# Fitting a helical minibinder to a pyridoxamine 5'-phosphate oxidase domain protein

The site posed a problem of mixed chemistry. Its strands exposed valine and leucine among serines, arginines and a histidine, with prolines and hydrophobic helix residues nearby. A binder had to cover the nonpolar surface without leaving buried polar groups unpaired.

The target was a putative pyridoxamine 5'-phosphate oxidase domain-containing protein from Pseudomonadota: MNPPQAVRIDDELARFIGGEVSISVGSCDAARLPNLTRGFGCRVCDGHERIRIFVSRAQSRAVLADLATNRRIAVVFTLPATHRTVQFKGTDARVLSLADGDLECVRRYREGFVAHLAALGFGADTVAHMVGCPDDELAAIEFTPDAAFTQTPGPRAGQPLRQP

The starting binder had 78 residues: MKENKLSYLIQAFEFVAFSRGLENDEESKKLFRDKFKDKLEEVKKEIEEVLKSGEYISEKDKEQLEYMLKEIKELLKL

Predicted structure:
């Protein structure tokens, strides 16, 4: 079996995952039981080599515990308007405190996501509550993607993401 | 259109994606199904209601809902 190919995040993909997408973070424990939490924005860092996602510590305790144990992560990004879905996996996830610019990224993400869903008919207060948490609960999860898949509903779902 | 119906489309994509997620073997899918069975059943019912009522936006949306429904049903049967 060949080692996993390096995942390349071009500018288009970086804009997609850093945009107004729904973000889900998945992990599993030693017994392989899955845990999920919601992300509140994404930055693509280090020359597009790393993905950095923001979560609530209070909402994410099981996920954070899993990552501390095994560092294995899956992240799914879905654009609600089109259902385009991309998934990344990694094995080097680390939980970090916020860095400069992260809080602004979370704020912009919340505003943009509320606006995006309002255009689709979702109430702004409902969406704001769904993606809101106190600033002091925020943590970053950062990892190097080592696999990427399309999960857009349809016959290609689950296949490796095509790279230009 | 009821806000909940669009929310179920988003949730269905997330659940289907995670059923192929971190671990992609049959046993891991069963663990996912077992843990999230109630939510998967809820999403299944909401997709079925949208398909029955015709509240989807386009034929493409209908096709995507049908794919998601098929995937959820297969997962629940594992």
């Amino acid at each position: 079996m060949n080692p996993p190919q390096a995942v390349r995040i071009d500018d288009e993909l970086a804009r997609f995952i850093g945009g107004e997408v729904s973000i889900s973070v998945g992990s599993c424990d030693a017994a392989r039981l899955p845990n999920l939490t919601r992300g509140f924005g994404c930055r693509v860092c280090d020359g597009h080599e790393r993905i950095r996602i923001f979560v609530s510590r209070a909402q994410s305790r099981a996920v954070l515990a899993d990552l501390a144990t095994n560092r294995r992560i899956a992240v799914v990004f879905t654009l609600p308007a089109t259902h385009r879905t991309v998934q990344f996996k990694g094995t080097d996830a680390r939980v970090l405190s916020l860095a400069d610019g992260d809080l602004e990224c979370v704020r912009r993400y919340r505003e943009g996501f509320v606006a995006h869903l309002a255009a689709l008919g979702f109430g702004a207060d409902t969406v704001a509550h769904m993606v809101g948490c106190p600033d002091d609960e925020l943590a970053a999860i950062e990892f190097t993607p080592d696999a990427a898949f399309t999960q857009t509903p349809g016959p290609r779902a689950g296949q490796p993401l095509r790279q230009p | 259109m009821k806000e909940n119906k669009l929310s179920y489309l988003i949730q269905a994509f997330e659940f289907v994606a995670f059923s192929r997620g971190l671990e992609n073997d049959e046993e891991s899918k069963k663990l996912f199904r077992d843990k999230f069975k109630d939510k998967l059943e809820e999403v299944k019912k909401e997709i079925e209601e949208v398909l029955k009522s015709g509240e989807y936006i386009s034929e493409k949306d209908k096709e995507q809902l049908e794919y998601m429904l098929k995937e959820i049903k297969e997962l629940l049967k594992l």

All structures and effects on binding were computed, not measured. Each design was compared with its parent, the best binder up to that point.

## 1. Glu3→Asn

Glu3→Asn was predicted to leave the stability of the complex unchanged. In the binder's first helix, glutamate had rested against target Phe122 and Thr126. Asparagine kept only Phe122, suggesting that the charge and extra reach mattered little.

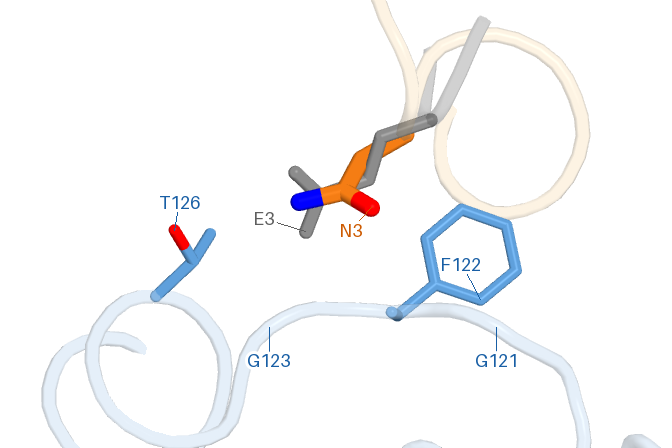
Glu3→Asn near target Phe122 and Thr126, with the old side chain gray, the new one orange and target residues blue. Dashes in these pictures mark polar contacts in a single prediction; the text counts only contacts that most of the models share.

## 2. Ala17→Val + Lys35→Met

Together, Ala17→Val + Lys35→Met were predicted to destabilize the complex. Valine retained alanine's contacts with target Val76 and Gln151. In the second helix, methionine still touched target Pro34 but lacked lysine's hydrogen bonds to that residue's backbone and to target Asn35. Those bonds were a plausible cost, although neither substitution was tested alone.

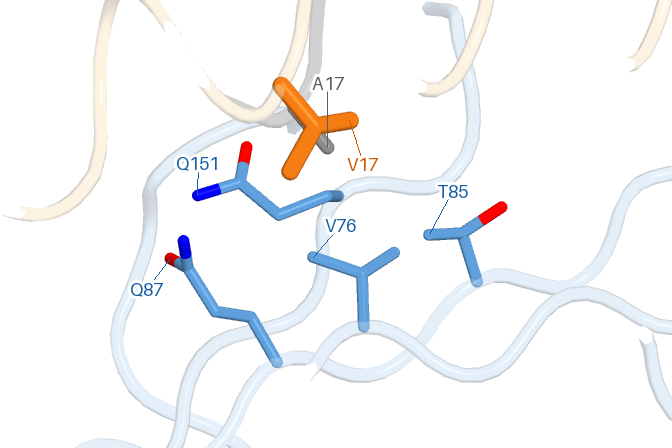
Ala17→Val beside target Val76 and Gln151.

## 3. Ile10→Phe

Predicted stability held steady with Ile10→Phe. This first-helix position traded target Pro80 for Ser22, a polar neighbor that probably offered the larger ring little.

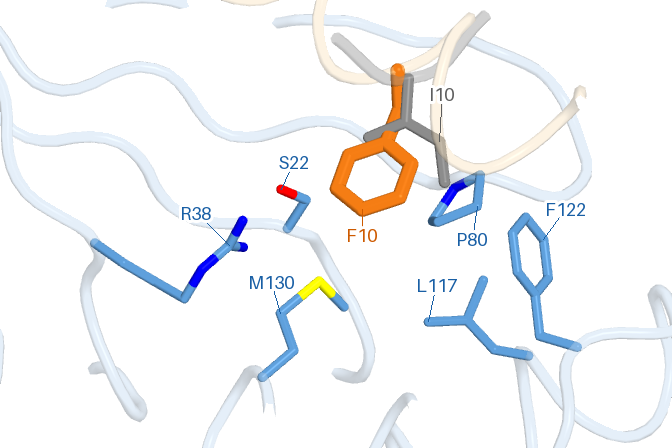
Ile10→Phe among target Ser22, Arg38 and Pro80.

## 4. Ala17→Asn + Arg20→Ser

Ala17→Asn + Arg20→Ser was predicted to destabilize the complex. Asparagine kept target Val76 but lost Gln151. Serine preserved arginine's hydrogen bond to target Gln151, without its packing against Gln151, Ala157 and Gly158. Either reduced coverage or a polar amide beside valine could have been responsible.

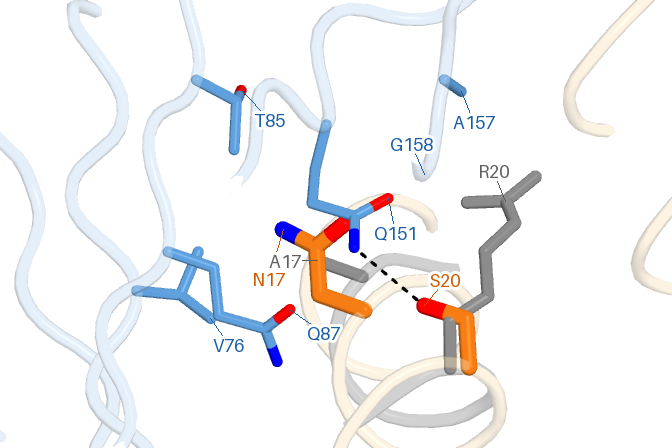
Ala17→Asn + Arg20→Ser with target Val76, Gln151 and Ala157.

## 5. Phe13→Leu

Phe13→Leu came out neutral in the prediction. The first-helix ring had lain against target His83 and Pro153, whereas leucine reached only the proline. A smaller hydrophobe apparently sufficed.

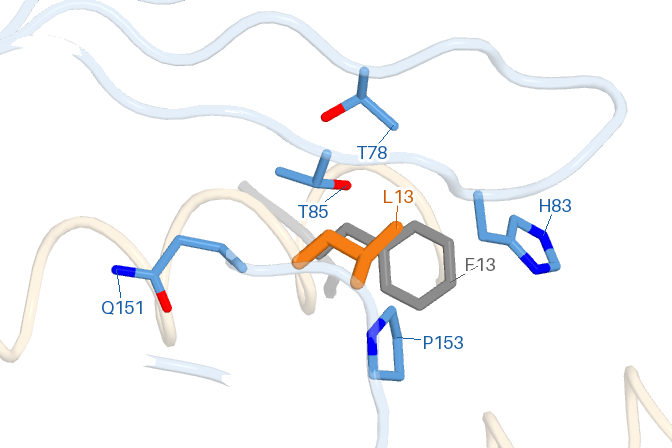
Phe13→Leu near target His83 and Pro153.

## 6. Ser7→Phe + Arg20→Ile

No net change in stability was predicted for Ser7→Phe + Arg20→Ile. Phenylalanine added target Leu117 and Met130 to serine's contact with Phe122. Isoleucine still touched target Gln151 but gave up the hydrogen bond and the contacts with Ala157 and Gly158. Gain and loss may have cancelled.

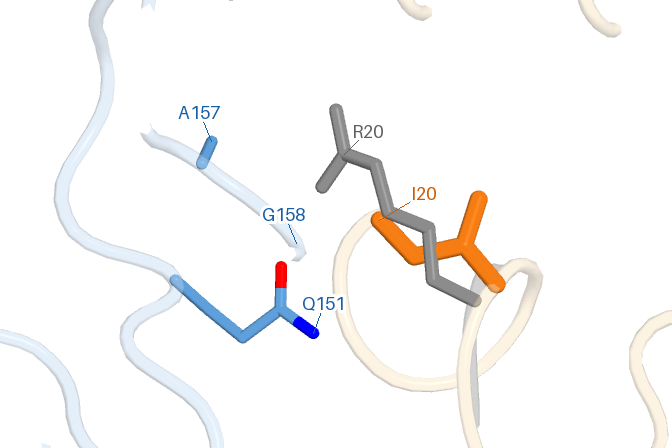
Arg20→Ile beside target Gln151, Ala157 and Gly158.

## 7. Glu23→Arg + Lys35→Arg

Glu23→Arg + Lys35→Arg was predicted neither to stabilize nor to destabilize the complex. Binder loop position 23 lost its salt bridge to target Arg72 and placed positive charge near both Arg72 and Arg32. Binder Arg35 preserved lysine's hydrogen bonds and also reached target Leu33. That may have offset the repulsion, or the loop's charge may have mattered little.

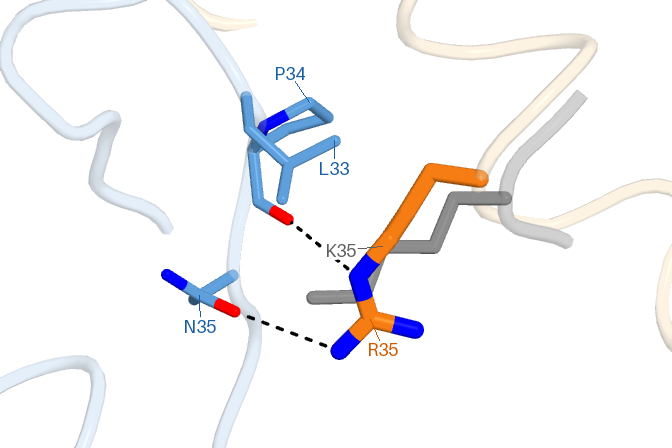
Lys35→Arg alongside target Leu33, Pro34 and Asn35.

## 8. Ile10→Leu + Glu14→Arg

With Ile10→Leu + Glu14→Arg, computed stability stayed near the parent's. Position 10 switched from target Pro80 to His83. Arginine replaced glutamate's hydrogen bonds to target Ser22 and Ser24 with packing alone, against Ser24 and Val76, and approached the like-charged Arg38. This tolerance hinted that the hydrogen bonds were worth little.

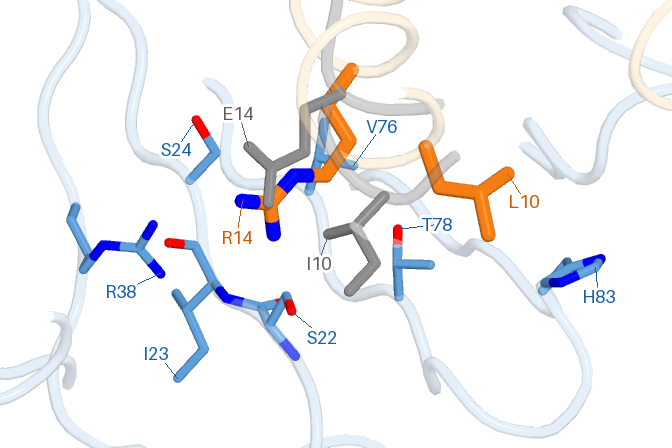
Ile10→Leu + Glu14→Arg among target Ser24, Arg38, Val76 and His83.

## 9. Leu6→Ile

Leu6→Ile made no appreciable difference to predicted stability. Both isomers met target Phe122 from the first helix, so the branching pattern seemed unimportant.

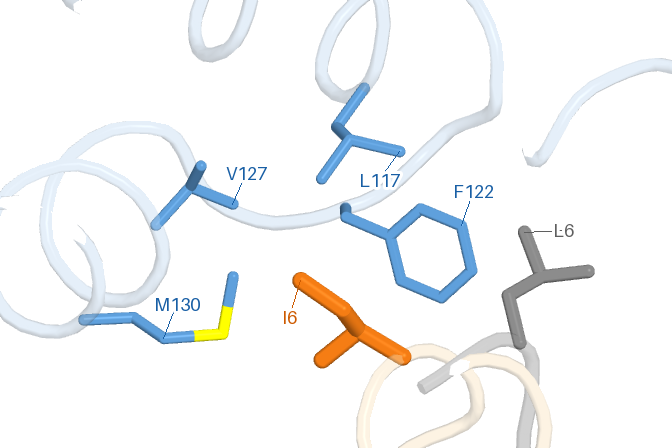
Leu6→Ile near target Leu117, Phe122 and Met130, with the old binder overlaid on the new pose.

## 10. Leu22→Gln

The prediction for Leu22→Gln was neutral. At the end of the first helix, leucine had nestled against target Ser27, Cys28, Arg72, Ile73 and Ala74, while glutamine only grazed the surface. The contacts did not explain why this loss was tolerated.

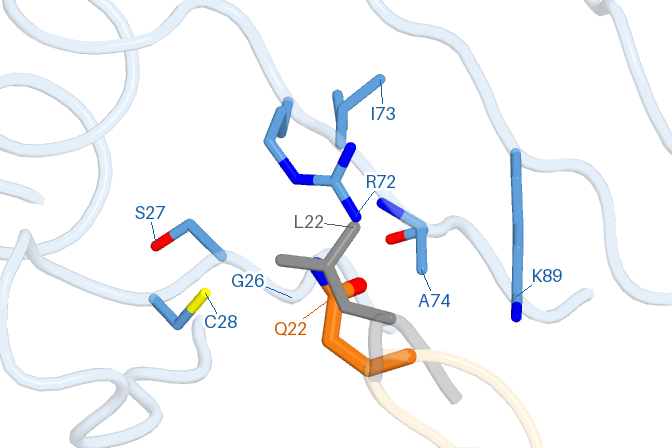
Leu22→Gln beside target Ser27, Cys28 and Ala74.

## 11. Ser7→Phe + Leu22→Phe

Ser7→Phe + Leu22→Phe left the modelled complex about as stable as before. Binder Phe7 met target Met130 instead of Phe122. Binder Phe22 kept leucine's partners, added target Gly26 and made a backbone hydrogen bond to Lys89. Extra aromatic bulk brought no evident benefit.

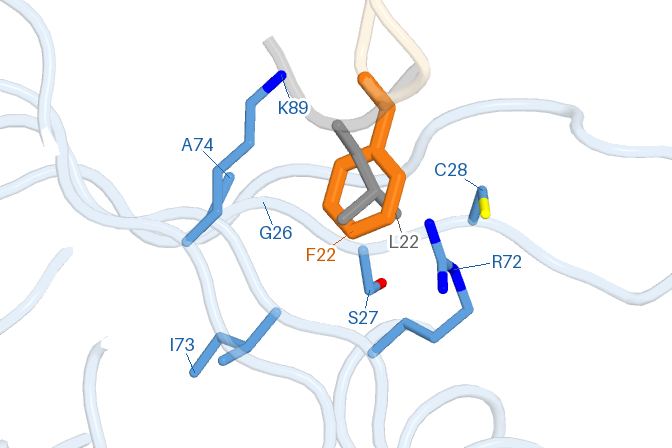
Leu22→Phe among target Gly26, Arg72 and Lys89.

## 12. Tyr67→Ser

Tyr67→Ser was predicted to have little effect on stability. In the third helix, packing against target Gly154 and Pro155 gave way to a hydrogen bond with the Gly154 backbone, apparently an even trade.

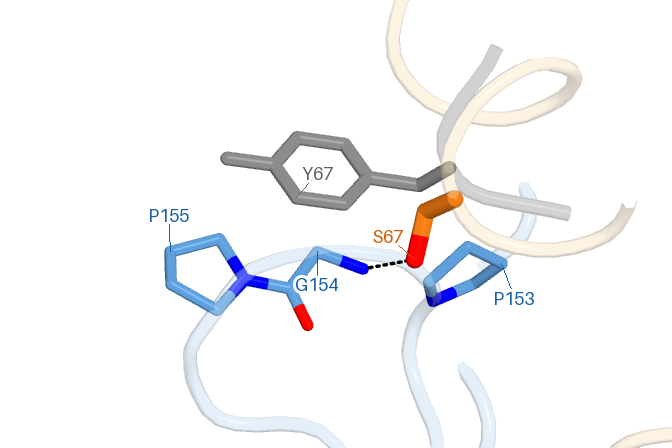
Tyr67→Ser near target Pro153, Gly154 and Pro155.

## 13. Lys35→Trp

Lys35→Trp was predicted to destabilize the complex strongly. The indole lay against target Leu33 and Pro34, but the hydrogen bonds to Pro34 and Asn35 disappeared and the binder shifted. This spot appeared to suit a slender, flexible donor better than a rigid ring.

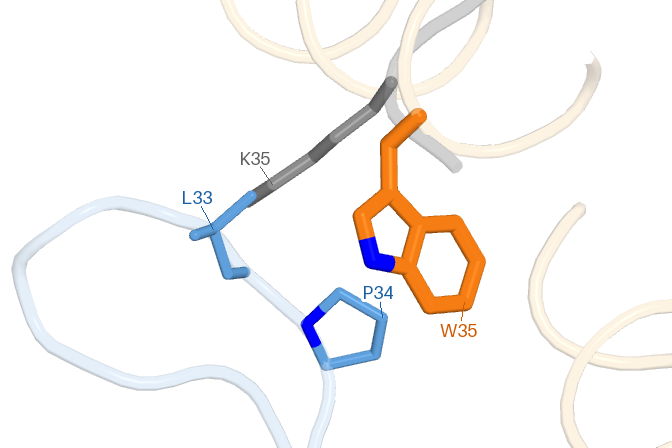
Lys35→Trp beside target Leu33 and Pro34, with the old binder overlaid on the new pose.

## 14. Ser28→Ala

Ser28→Ala was predicted to stabilize the complex, and this design replaced the starting binder as parent. Serine's hydrogen bond to target Arg32 was lost, and alanine scarcely reached that residue. Elsewhere, binder Leu6 gained target Leu117, binder Ile10 gained target Met130, and binder Glu14 formed a salt bridge with target Arg38. Binder Arg20 and Leu22 let go of target Gln151 and Ser27, respectively.

Alanine's helix preference may have steadied the second helix, or the interface may have settled differently. The local contact alone did not explain the gain.

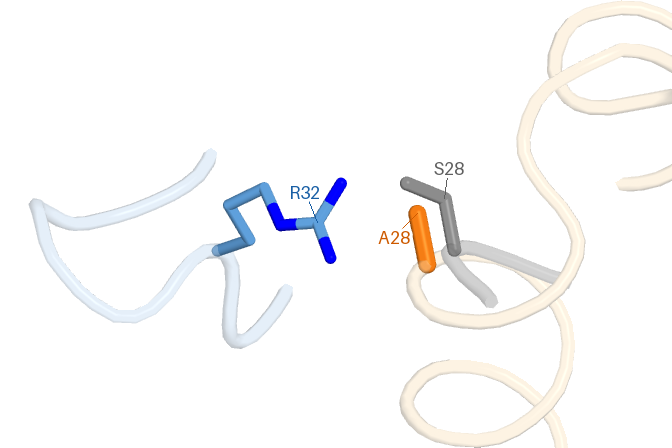
Ser28→Ala next to target Arg32.

## 15. Lys35→Trp + Gln64→Met

Strong destabilization was predicted for Lys35→Trp + Gln64→Met. Tryptophan kept a hydrogen bond to the target Pro34 backbone but again lost Asn35. In the third helix, methionine touched target His83 without glutamine's hydrogen bond or its Pro153 contact. Design 13 made tryptophan the likelier cause, though methionine may have contributed.

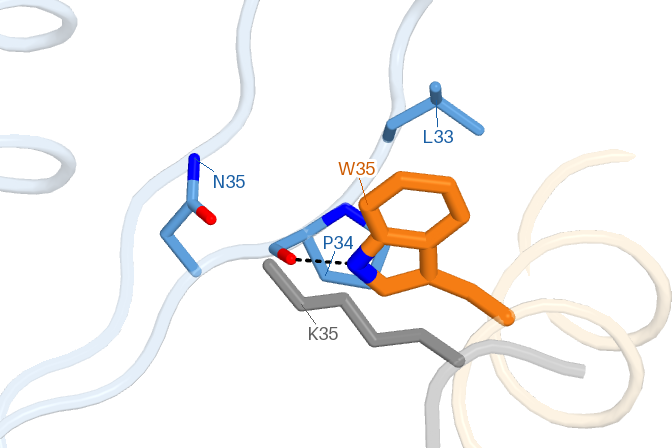
Lys35→Trp with target Leu33, Pro34 and Asn35.

## 16. Phe36→Ile

Phe36→Ile was predicted to destabilize the complex severely. The second-helix ring had covered target Pro34 and Leu36, whereas isoleucine made no lasting contact with the target. Hydrophobicity without the ring's reach seemed insufficient.

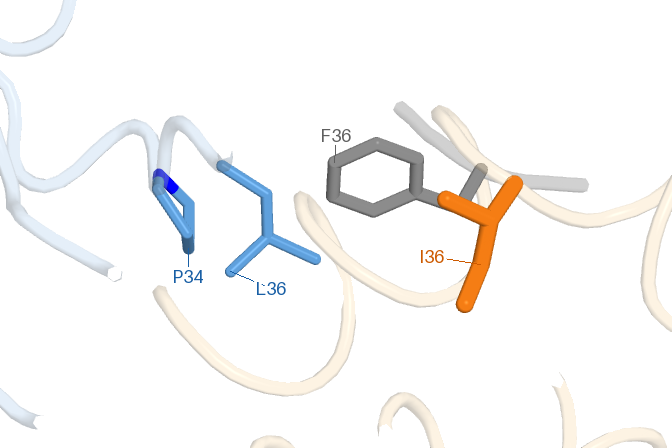
Phe36→Ile opposite target Pro34 and Leu36.

## 17. Glu14→Ala + Gln64→Asn

The pair Glu14→Ala + Gln64→Asn was predicted to stabilize the complex and was carried forward. Alanine gave up the salt bridge to target Arg38 and only brushed Ser24 and Val76. Asparagine kept glutamine's hydrogen bond to target His83 and its packing against His83 and Pro153. Binder Leu6, Phe32 and Asp61 gained contacts with target Met130, Leu36 and His83, respectively, while binder Met68 lost target Pro153.

Removing glutamate may have avoided the cost of desolvating a charge, and the shorter amide may have been easier to hold still. Their contributions were not separated.

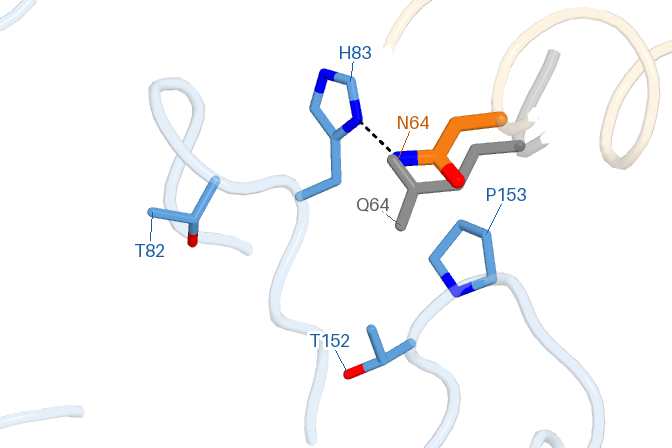
Gln64→Asn near target His83 and Pro153.

## 18. Asp61→Glu + Met68→Tyr

Asp61→Glu + Met68→Tyr was predicted to stabilize the complex, and both third-helix substitutions were kept. Methionine had lacked a persistent partner in the parent, but tyrosine lay against target His83 and Pro153 and hydrogen-bonded to the histidine. Glutamate touched His83 less than aspartate had, and binder Phe13 gained target Pro80. Tyrosine's ring and hydroxyl offered a plausible explanation, although it was never tested alone.

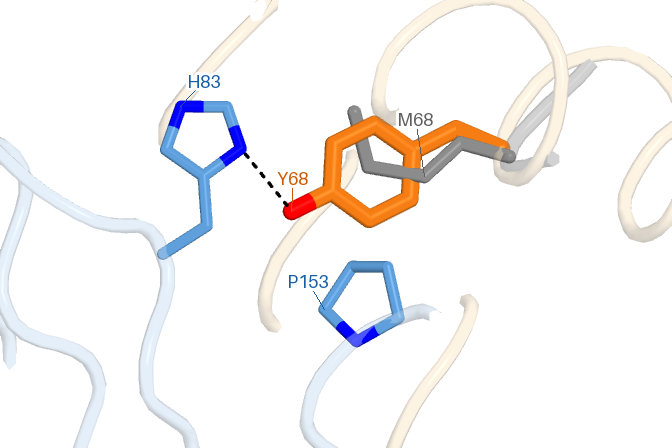
Met68→Tyr beside target His83 and Pro153.

## The resulting binder

Design 18 was the best overall, with a complex predicted to be far more stable than the starting one. It carried Glu14→Ala + Ser28→Ala + Asp61→Glu + Gln64→Asn + Met68→Tyr.

Its sequence was: MKENKLSYLIQAFAFVAFSRGLENDEEAKKLFRDKFKDKLEEVKKEIEEVLKSGEYISEKEKENLEYYLKEIKELLKL

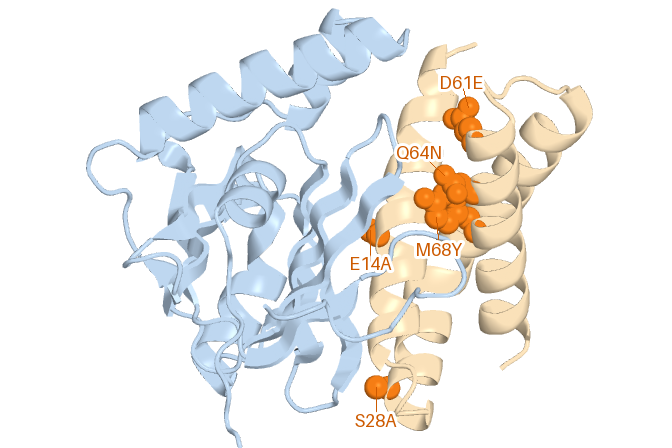
The final complex, with the target pale blue, the binder pale orange and the substituted side chains as orange spheres.

## What this target wanted

The predictions most clearly favored a flexible hydrogen-bond donor at binder position 35 and phenylalanine at 36, facing target Pro34, Asn35 and Leu36. Lysine served at 35, and arginine was tolerated in a paired change. Binder Phe18 and Phe32 also covered target Leu36, and the binder Gly21 backbone bonded to target Lys89, but these were never varied.

The favored designs had alanine at binder positions 28 and 14, with a short amide at 64 and tyrosine at 68 against target His83 and Pro153. Of these, only Ala28 was tested alone.

The predictions argued against tryptophan at 35 and isoleucine at 36. Less certainly, they disfavored enlarging binder Ala17 alongside methionine at 35 or serine at 20. Larger rings at binder positions 7, 10 and 22 brought no predicted advantage.